# Designing an antibody against a zinc-dependent peptidase

A helical phenylalanine, surrounded by the starting antibody's heavy chain, marks this site on the target, a zinc-dependent peptidase. All structures and binding effects here are computed, not measured.

Target: MGGRTCIISLARLRQEFYGLPPDTSLFYERALKEAVHELGHLYGLLHCENPRCVMHFSNSLRDTDYKGSNFCRKCMHKLHSQE

Starting antibody Fv: VH: QVQLVQSGAEVKKPGSSVKVSCKASGGTSKVNIIGWVRQAPGQGLEWVGSVNVNLGISNYARKFQGRVTITADKSSNIAYMELTSLRFEDTAVYYCARIELEIDPKTRYPRLSEKDVWGQGTTVTVSS VL: QSALTQPPSASGSPGQSVTISCTGTYNDIGNNDNISWYQQHAGKVPKLMIFEVSKRPSGVPDRFSGSKSGNTASLTVSGLQAEDEADYYCSSYYFLLASRVFGGGTKLTVL

This is the structural model for those sequences.
Amino acid sequence: MGGRTCIISLARLRQEFYGLPPDTSLFYERALKEAVHELGHLYGLLHCENPRCVMHFSNSLRDTDYKGSNFCRKCMHKLHSQE
Amino acid sequence: QVQLVQSGAEVKKPGSSVKVSCKASGGTSKVNIIGWVRQAPGQGLEWVGSVNVNLGISNYARKFQGRVTITADKSSNIAYMELTSLRFEDTAVYYCARIELEIDPKTRYPRLSEKDVWGQGTTVTVSS
Amino acid sequence: QSALTQPPSASGSPGQSVTISCTGTYNDIGNNDNISWYQQHAGKVPKLMIFEVSKRPSGVPDRFSGSKSGNTASLTVSGLQAEDEADYYCSSYYFLLASRVFGGGTKLTVL
């Protein structure tokens, strides 16, 4: 196994944790964003201040829902420069 | 109104364990998180961890991982914090506090409530 | 990762204003609106004075105000009164981690 994947508590991404109606597709969208974010860390990326970048540190569900699941142009450049 | 009542003071030896209880009374809430905060003599407030009482989901500050277990009994509305392998520096007052969530009517996202409910504190003394 | 940094003490005379700073990282404060301030009198449990950077709970006087700029949050106590003498703690709450950190505390003395 290459490196340990960060342990993510996925329960906090569910609507139910906050007393809201369940939404399975939203949960999977949020989970994908968190997974890609942790992969970015494994590949050496730090947190990005661009709020639409997947490497942005989410402090709320709103932050997670606002950002995309893709690296921004600057973060993508950093990944390619490491090759 | 909601009150948090904690178990009584404990005197423990190094290497032993302590389990502090926190009973919520006086209300029902949709989502309740019980946080645990400690304060050593003459020191500041320090976060230990939390539990979502309704779902039984816990989270621990990194400093305490491996030594703390925070649980809840939903039917009795009691949260517990157990700290093992006690050291002299674990001597502190241990507070439980309610972290209540609400839905922001503008954004429809959850946010922290203004409600501020703390237990009375439980003094844990670790001495030989 | 990083503790929130507060000055260990602050002081002012009755009627003056005092500002207490709380400095952290971008993720502690800059992009985080879950910033709270707690007041603690000796031997008492902490009391919430400010939440969400600048909001006051019901019953907290409007002479207590909060703000942030960059990675620094501030608590301002205007019209200082003797009962304002206490320890003050800032706190960041990390919503998706269900976790919290506190600053080291500031002892406010009313001269």

Numbering is sequential along each chain. Binder residues are marked heavy or light; all others belong to the target. Each trial modifies the running best, and only predicted improvements carry forward.

## Light Tyr26 to Phe

Light Tyr26 rests against Glu49. Is the Phe variant a stronger binder?

No, it is predicted to bind about as well. Phe keeps the contact, suggesting that the hydroxyl adds little here.

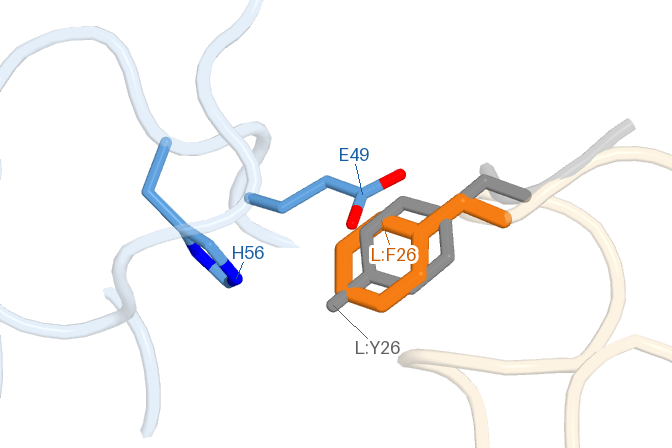
Light Tyr26 to Phe near Glu49 and His56, with the old side chain gray, the new orange and target residues blue. Only one of the repeated predictions is pictured each time, with dashes for its possible hydrogen bonds; the description keeps to bonds found in a majority of the models.

## Heavy Thr107 to Lys, heavy Pro110 to Leu, light Asn32 to Tyr

Heavy Thr107 touches Arg62, heavy Pro110 meets Tyr18 and Leu61, and light Asn32 meets Asn59. Is binding increased, decreased or unchanged?

Predicted binding decreases. No reliable pose emerges, and no single substitution can be blamed.

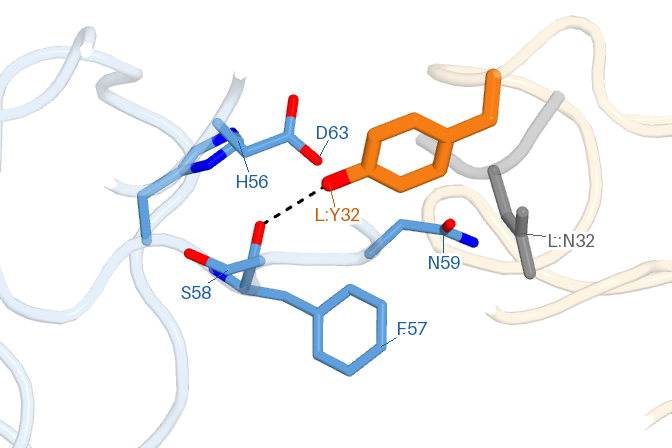
Light Asn32 to Tyr near Phe57, Ser58 and Asn59.

## Heavy Val31 to Leu, light Leu96 to Arg

Heavy Val31 touches Tyr18; light Leu96 lies against Ser58, Ser60 and Leu61. Can this variant out-bind the running best?

No, it is predicted to fall short. Its placement is uncertain, though charged Arg may suit the leucine's niche poorly.

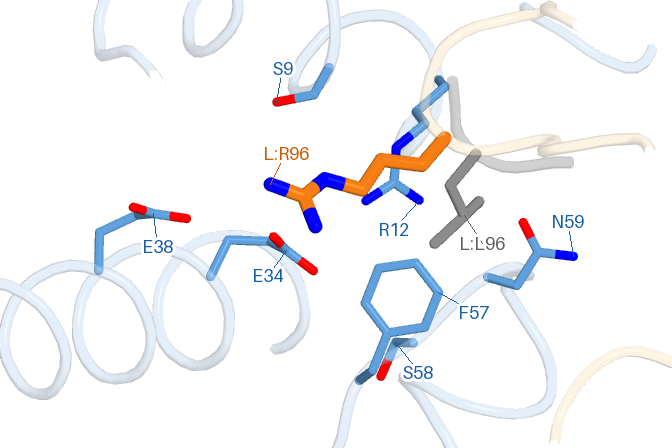
Light Leu96 to Arg near Arg12, Glu34 and Ser58.

## Heavy Val31 to Arg

Heavy Val31 sits against Tyr18. Is Arg a gain or a loss?

Seemingly neither; the prediction is a wash. Arg keeps Tyr18 and reaches Gly19, but light Phe95 loses its backbone hydrogen bond with Asn59, perhaps offsetting this.

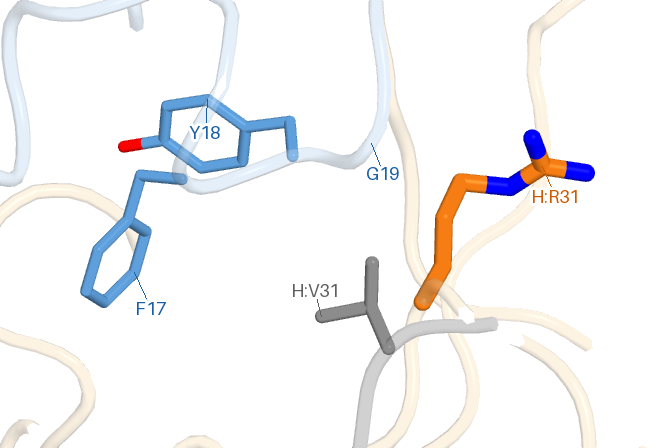
Heavy Val31 to Arg near Tyr18 and Gly19.

## Heavy Leu101 to Val, light Leu96 to Asp

Heavy Leu101 contacts Tyr18, and light Leu96 contacts Ser58, Ser60 and Leu61. What is the expected outcome?

Binding is likely impaired, with no dependable modelled pose. Either shortening heavy Leu101 or placing charge beside Leu61 could be responsible.

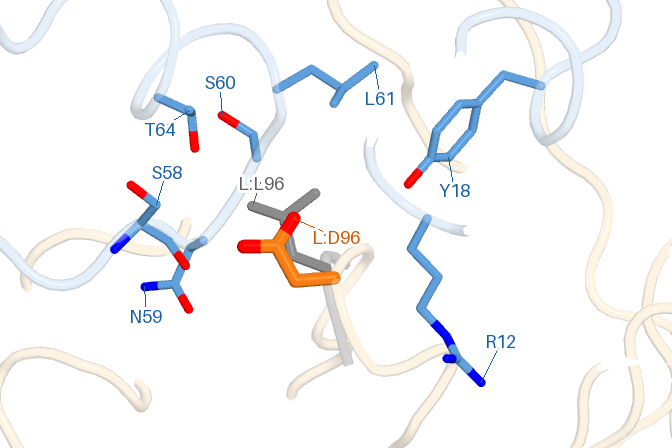
Light Leu96 to Asp, laid onto the earlier pose, near Ser58, Ser60 and Leu61.

## Heavy Pro110 to Ala, light Asn27 to Ser

Heavy Pro110 touches Tyr18 and Leu61; light Asn27 touches Phe57 and hydrogen-bonds to His47 and Asn59. Is this variant stronger?

No, computed binding is similar. Ala retains only Tyr18 and Ser only Phe57. New light-chain hydrogen bonds to His56 and Asn59 may compensate.

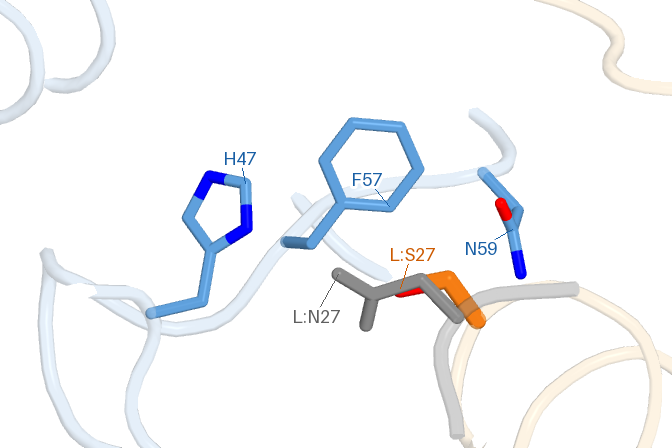
Light Asn27 to Ser near His47, Phe57 and Asn59.

## Heavy Pro110 to Val, light Tyr94 to Leu, light Leu96 to Asp

Heavy Pro110 and light Leu96 both contact Leu61, while light Tyr94 grazes Phe57 and Asn59. Does binding rise, fall or hold?

It is predicted to fall, leaving the pose unresolved. Light Asp96 is again a suspect, but has not been tested alone.

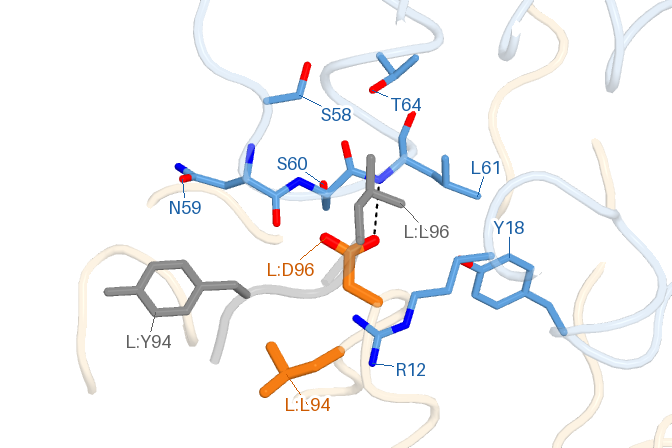
Light Leu96 to Asp and light Tyr94 to Leu near Asn59 and Leu61.

## Heavy Tyr109 to Arg

Heavy Tyr109, in CDR-H3, lies across Leu61, Arg62 and Asp65, hydrogen-bonding to the last. Can Arg beat the running best?

No, it falls short in the prediction, without a trustworthy pose. Lost ring packing and repulsion from Arg62 plausibly outweigh any attraction to Asp65.

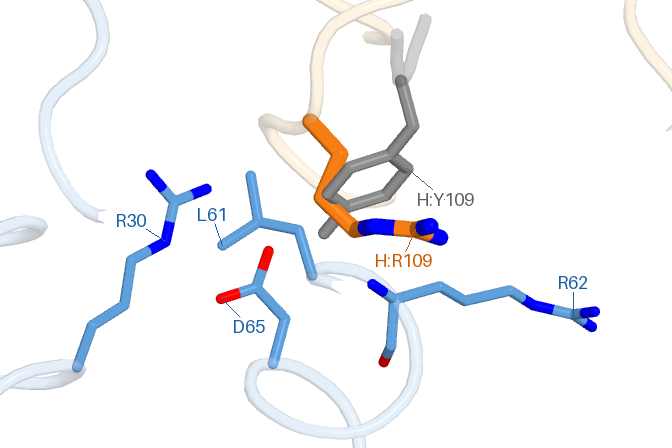
Heavy Tyr109 to Arg near Leu61, Arg62 and Asp65.

## Light Tyr26 to Ile

Light Tyr26, in CDR-L1, leans on Glu49. Does Ile bring a gain or a loss?

Seemingly neither, as modelled. Ile makes no lasting target contact, so touching Glu49 appears dispensable in this design.

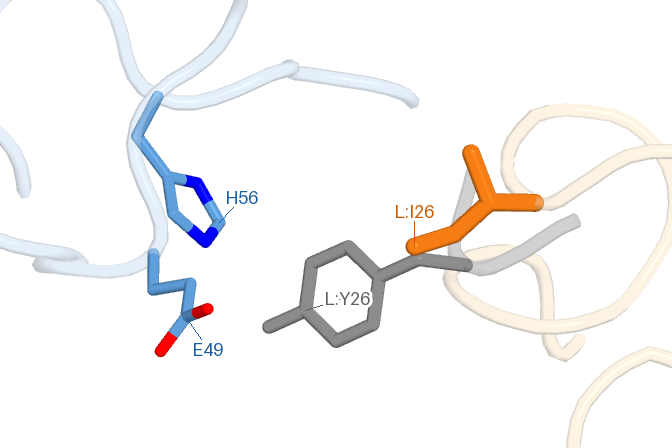
Light Tyr26 to Ile near Glu49 and His56.

## Heavy Tyr109 to Met, light Tyr26 to Phe

Heavy Tyr109 spans Leu61, Arg62 and Asp65; light Tyr26 meets Glu49. What should we expect?

Predicted binding is impaired, and the pose is uncertain. Light Phe26 was neutral alone, pointing to heavy Met109, which lacks tyrosine's ring and hydroxyl.

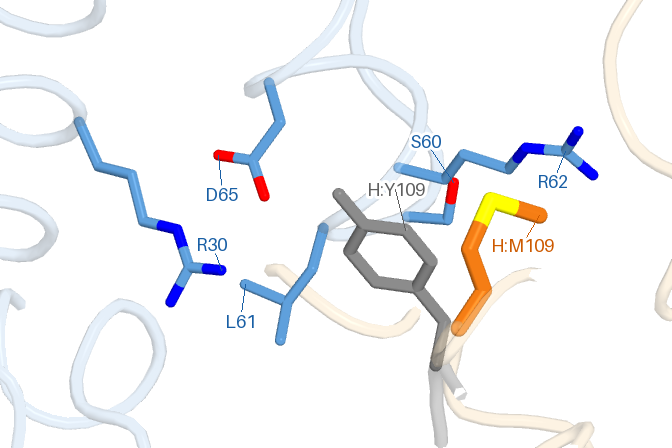
Heavy Tyr109 to Met, laid onto the earlier pose, near Arg62 and Asp65.

## Heavy Ile57 to Thr, heavy Tyr109 to Trp, light Asn27 to Ile

Heavy Ile57 touches Ala11 and Phe17. Heavy Tyr109 hydrogen-bonds to Asp65, and light Asn27 to His47. Is this a stronger binder?

No, it is predicted to be weaker. Disrupted hydrogen bonds could contribute, but without a reliable pose the cause stays open.

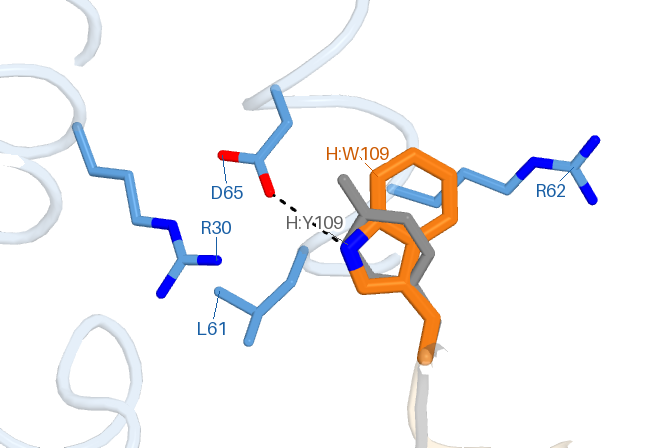
Heavy Tyr109 to Trp near Leu61, Arg62 and Asp65.

## Heavy Asn52 to Lys, heavy Leu55 to Asn

Both CDR-H2 residues contact Phe17, and heavy Asn52 hydrogen-bonds to its backbone. Is binding increased, decreased or unchanged?

It is computed as roughly unchanged. Lys still meets Phe17, but heavy Asn55 only brushes it and heavy Ile57 lets go. The contacts do not explain the tie.

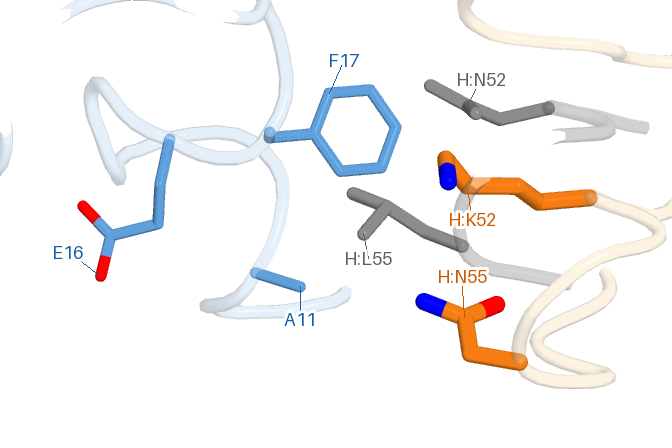
Heavy Asn52 to Lys and heavy Leu55 to Asn near Phe17.

## Heavy Asn52 to Gln

Heavy Asn52 holds Phe17 through packing and a hydrogen bond to its backbone. Can Gln out-bind the running best?

Yes, it is predicted to, and it carries forward. Gln keeps both interactions, while heavy Leu101 leaves Tyr18. The longer amide may fit more comfortably, though the contacts show no clear cause.

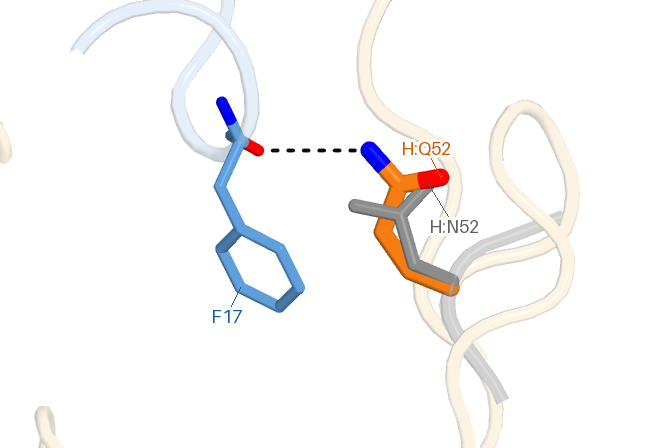
Heavy Asn52 to Gln beside Phe17.

## Heavy Val31 to Leu, light Leu97 to Thr

Heavy Val31 contacts Tyr18; light Leu97 skims Arg12 and Phe57. Is this a gain or a loss?

Seemingly a large loss in predicted binding, with no settled pose. Heavy Leu31 has now appeared in two losing variants, but larger Arg was tolerated there, so size alone is an unlikely explanation.

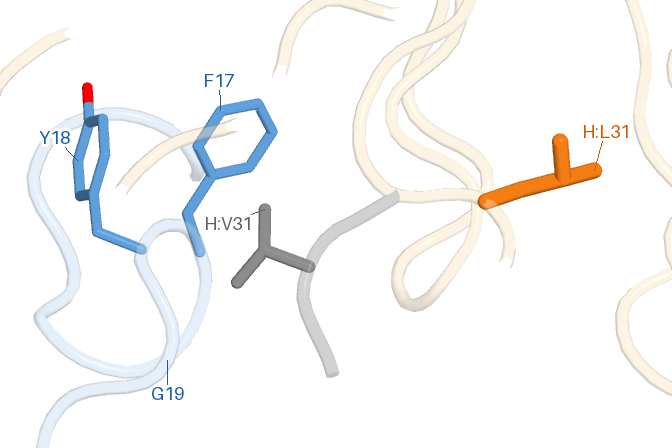
Heavy Val31 to Leu, laid onto the earlier pose, near Tyr18.

## Light Asn32 to Thr, light Phe95 to Gln

Light Asn32 touches Asn59. Light Phe95 meets Tyr18 and Ser60 and shares a backbone hydrogen bond with Asn59. What outcome is expected?

Predicted binding is greatly improved, and both substitutions carry forward. Each adds hydrogen bonding to Asn59, Gln through its backbone. Light Tyr26 gains bonds to Glu49 and His56, and heavy Leu101 regains Tyr18, although heavy Gln52 loses its bond to Phe17. Together, the pair may better match this polar loop.

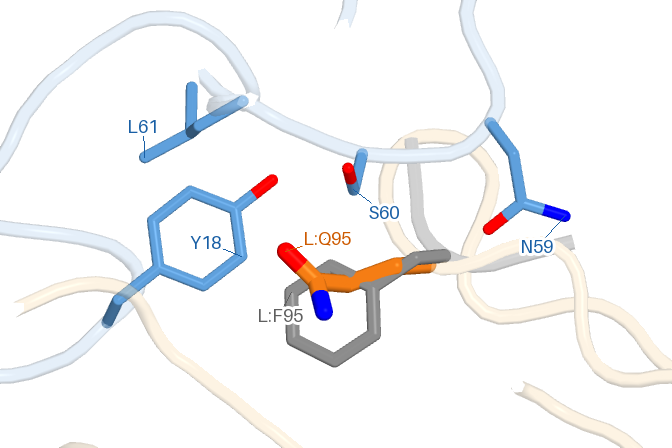
Light Phe95 to Gln near Tyr18, Asn59 and Ser60.

## Heavy Lys30 to Arg, heavy Ile57 to Trp, light Leu97 to Tyr

Heavy Lys30 has no stable target contact. Heavy Ile57 now only grazes Ile8 and Ala11, as light Leu97 does Arg12 and Phe57. Is this variant stronger?

Yes, it is predicted to be stronger, and all three carry forward. Trp packs against Phe17 and Tyr against Arg12 and Phe57, while heavy Arg30 stays unengaged. Heavy Gln52 and light Gln95 gain hydrogen bonds to the backbones of Phe17 and Leu61, respectively. The rings probably fill loosely packed spaces.

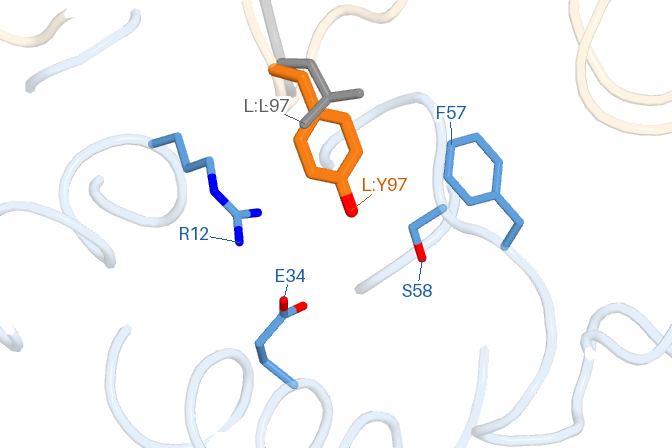
Light Leu97 to Tyr near Arg12 and Phe57.

## Heavy Trp57 to Gln, heavy Tyr109 to Asn

Heavy Trp57 rests on Phe17; heavy Tyr109 covers Leu61, Arg62 and Asp65. Does binding increase, decrease or hold?

Computed binding decreases. Gln trades Phe17 for a hydrogen bond to Ser9. Asn keeps Arg62 and the Asp65 bond but loses Leu61. Hydrogen bonds apparently cannot replace the lost aromatic packing.

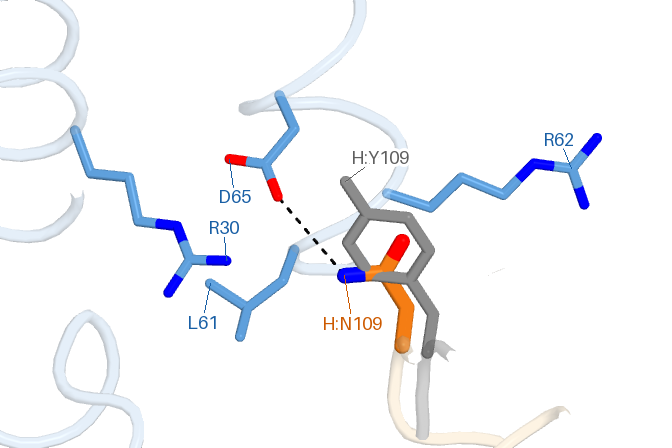
Heavy Tyr109 to Asn near Leu61, Arg62 and Asp65.

## Light Tyr97 to Asn

Light Tyr97, in CDR-L3, presses against Arg12 and Phe57. Can Asn surpass the running best?

No, it is predicted to fall far short. Asn scarcely reaches Arg12 and misses Phe57, and light Gln95 loses its bond to Leu61. This lone substitution suggests that the ring's reach matters.

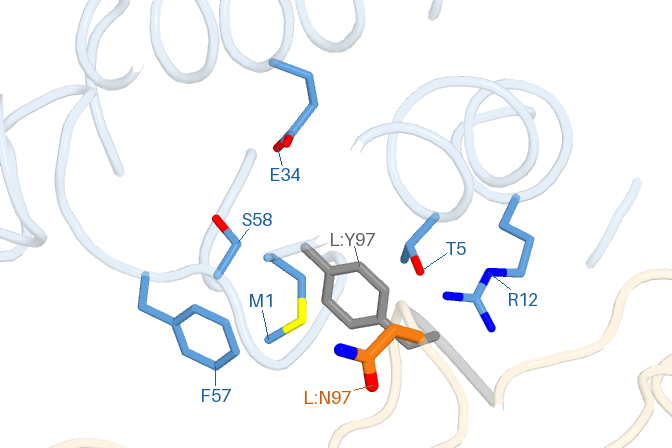
Light Tyr97 to Asn near Arg12 and Phe57.

## What this target wants

The overall best design is: VH: QVQLVQSGAEVKKPGSSVKVSCKASGGTSRVNIIGWVRQAPGQGLEWVGSVQVNLGWSNYARKFQGRVTITADKSSNIAYMELTSLRFEDTAVYYCARIELEIDPKTRYPRLSEKDVWGQGTTVTVSS VL: QSALTQPPSASGSPGQSVTISCTGTYNDIGNTDNISWYQQHAGKVPKLMIFEVSKRPSGVPDRFSGSKSGNTASLTVSGLQAEDEADYYCSSYYQLYASRVFGGGTKLTVL

It carries heavy Arg30, Gln52 and Trp57 with light Thr32, Gln95 and Tyr97, and is predicted to bind far better than the start.

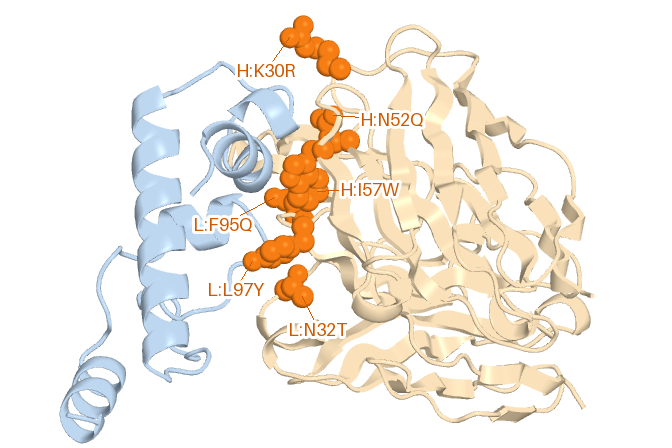
The final complex, with the target pale blue, the binder pale orange and changed side chains as orange spheres.

The predictions favor tyrosine at light 97, against Arg12 and Phe57, and at heavy 109, where it combines packing on Leu61 and Arg62 with a hydrogen bond to Asp65. Around Phe17, they favor heavy Gln52 and, on evidence from combined substitutions, heavy Trp57. Around Asn59, they favor polar light Thr32 and Gln95 as a pair. Nonpolar light Leu96 and heavy Val31, Leu101 and Pro110 complete the packing around Leu61 and Tyr18.

The predictions discourage replacing either key tyrosine. Charge at light 96 and Leu at heavy 31 also look unfavorable, though neither was tested alone.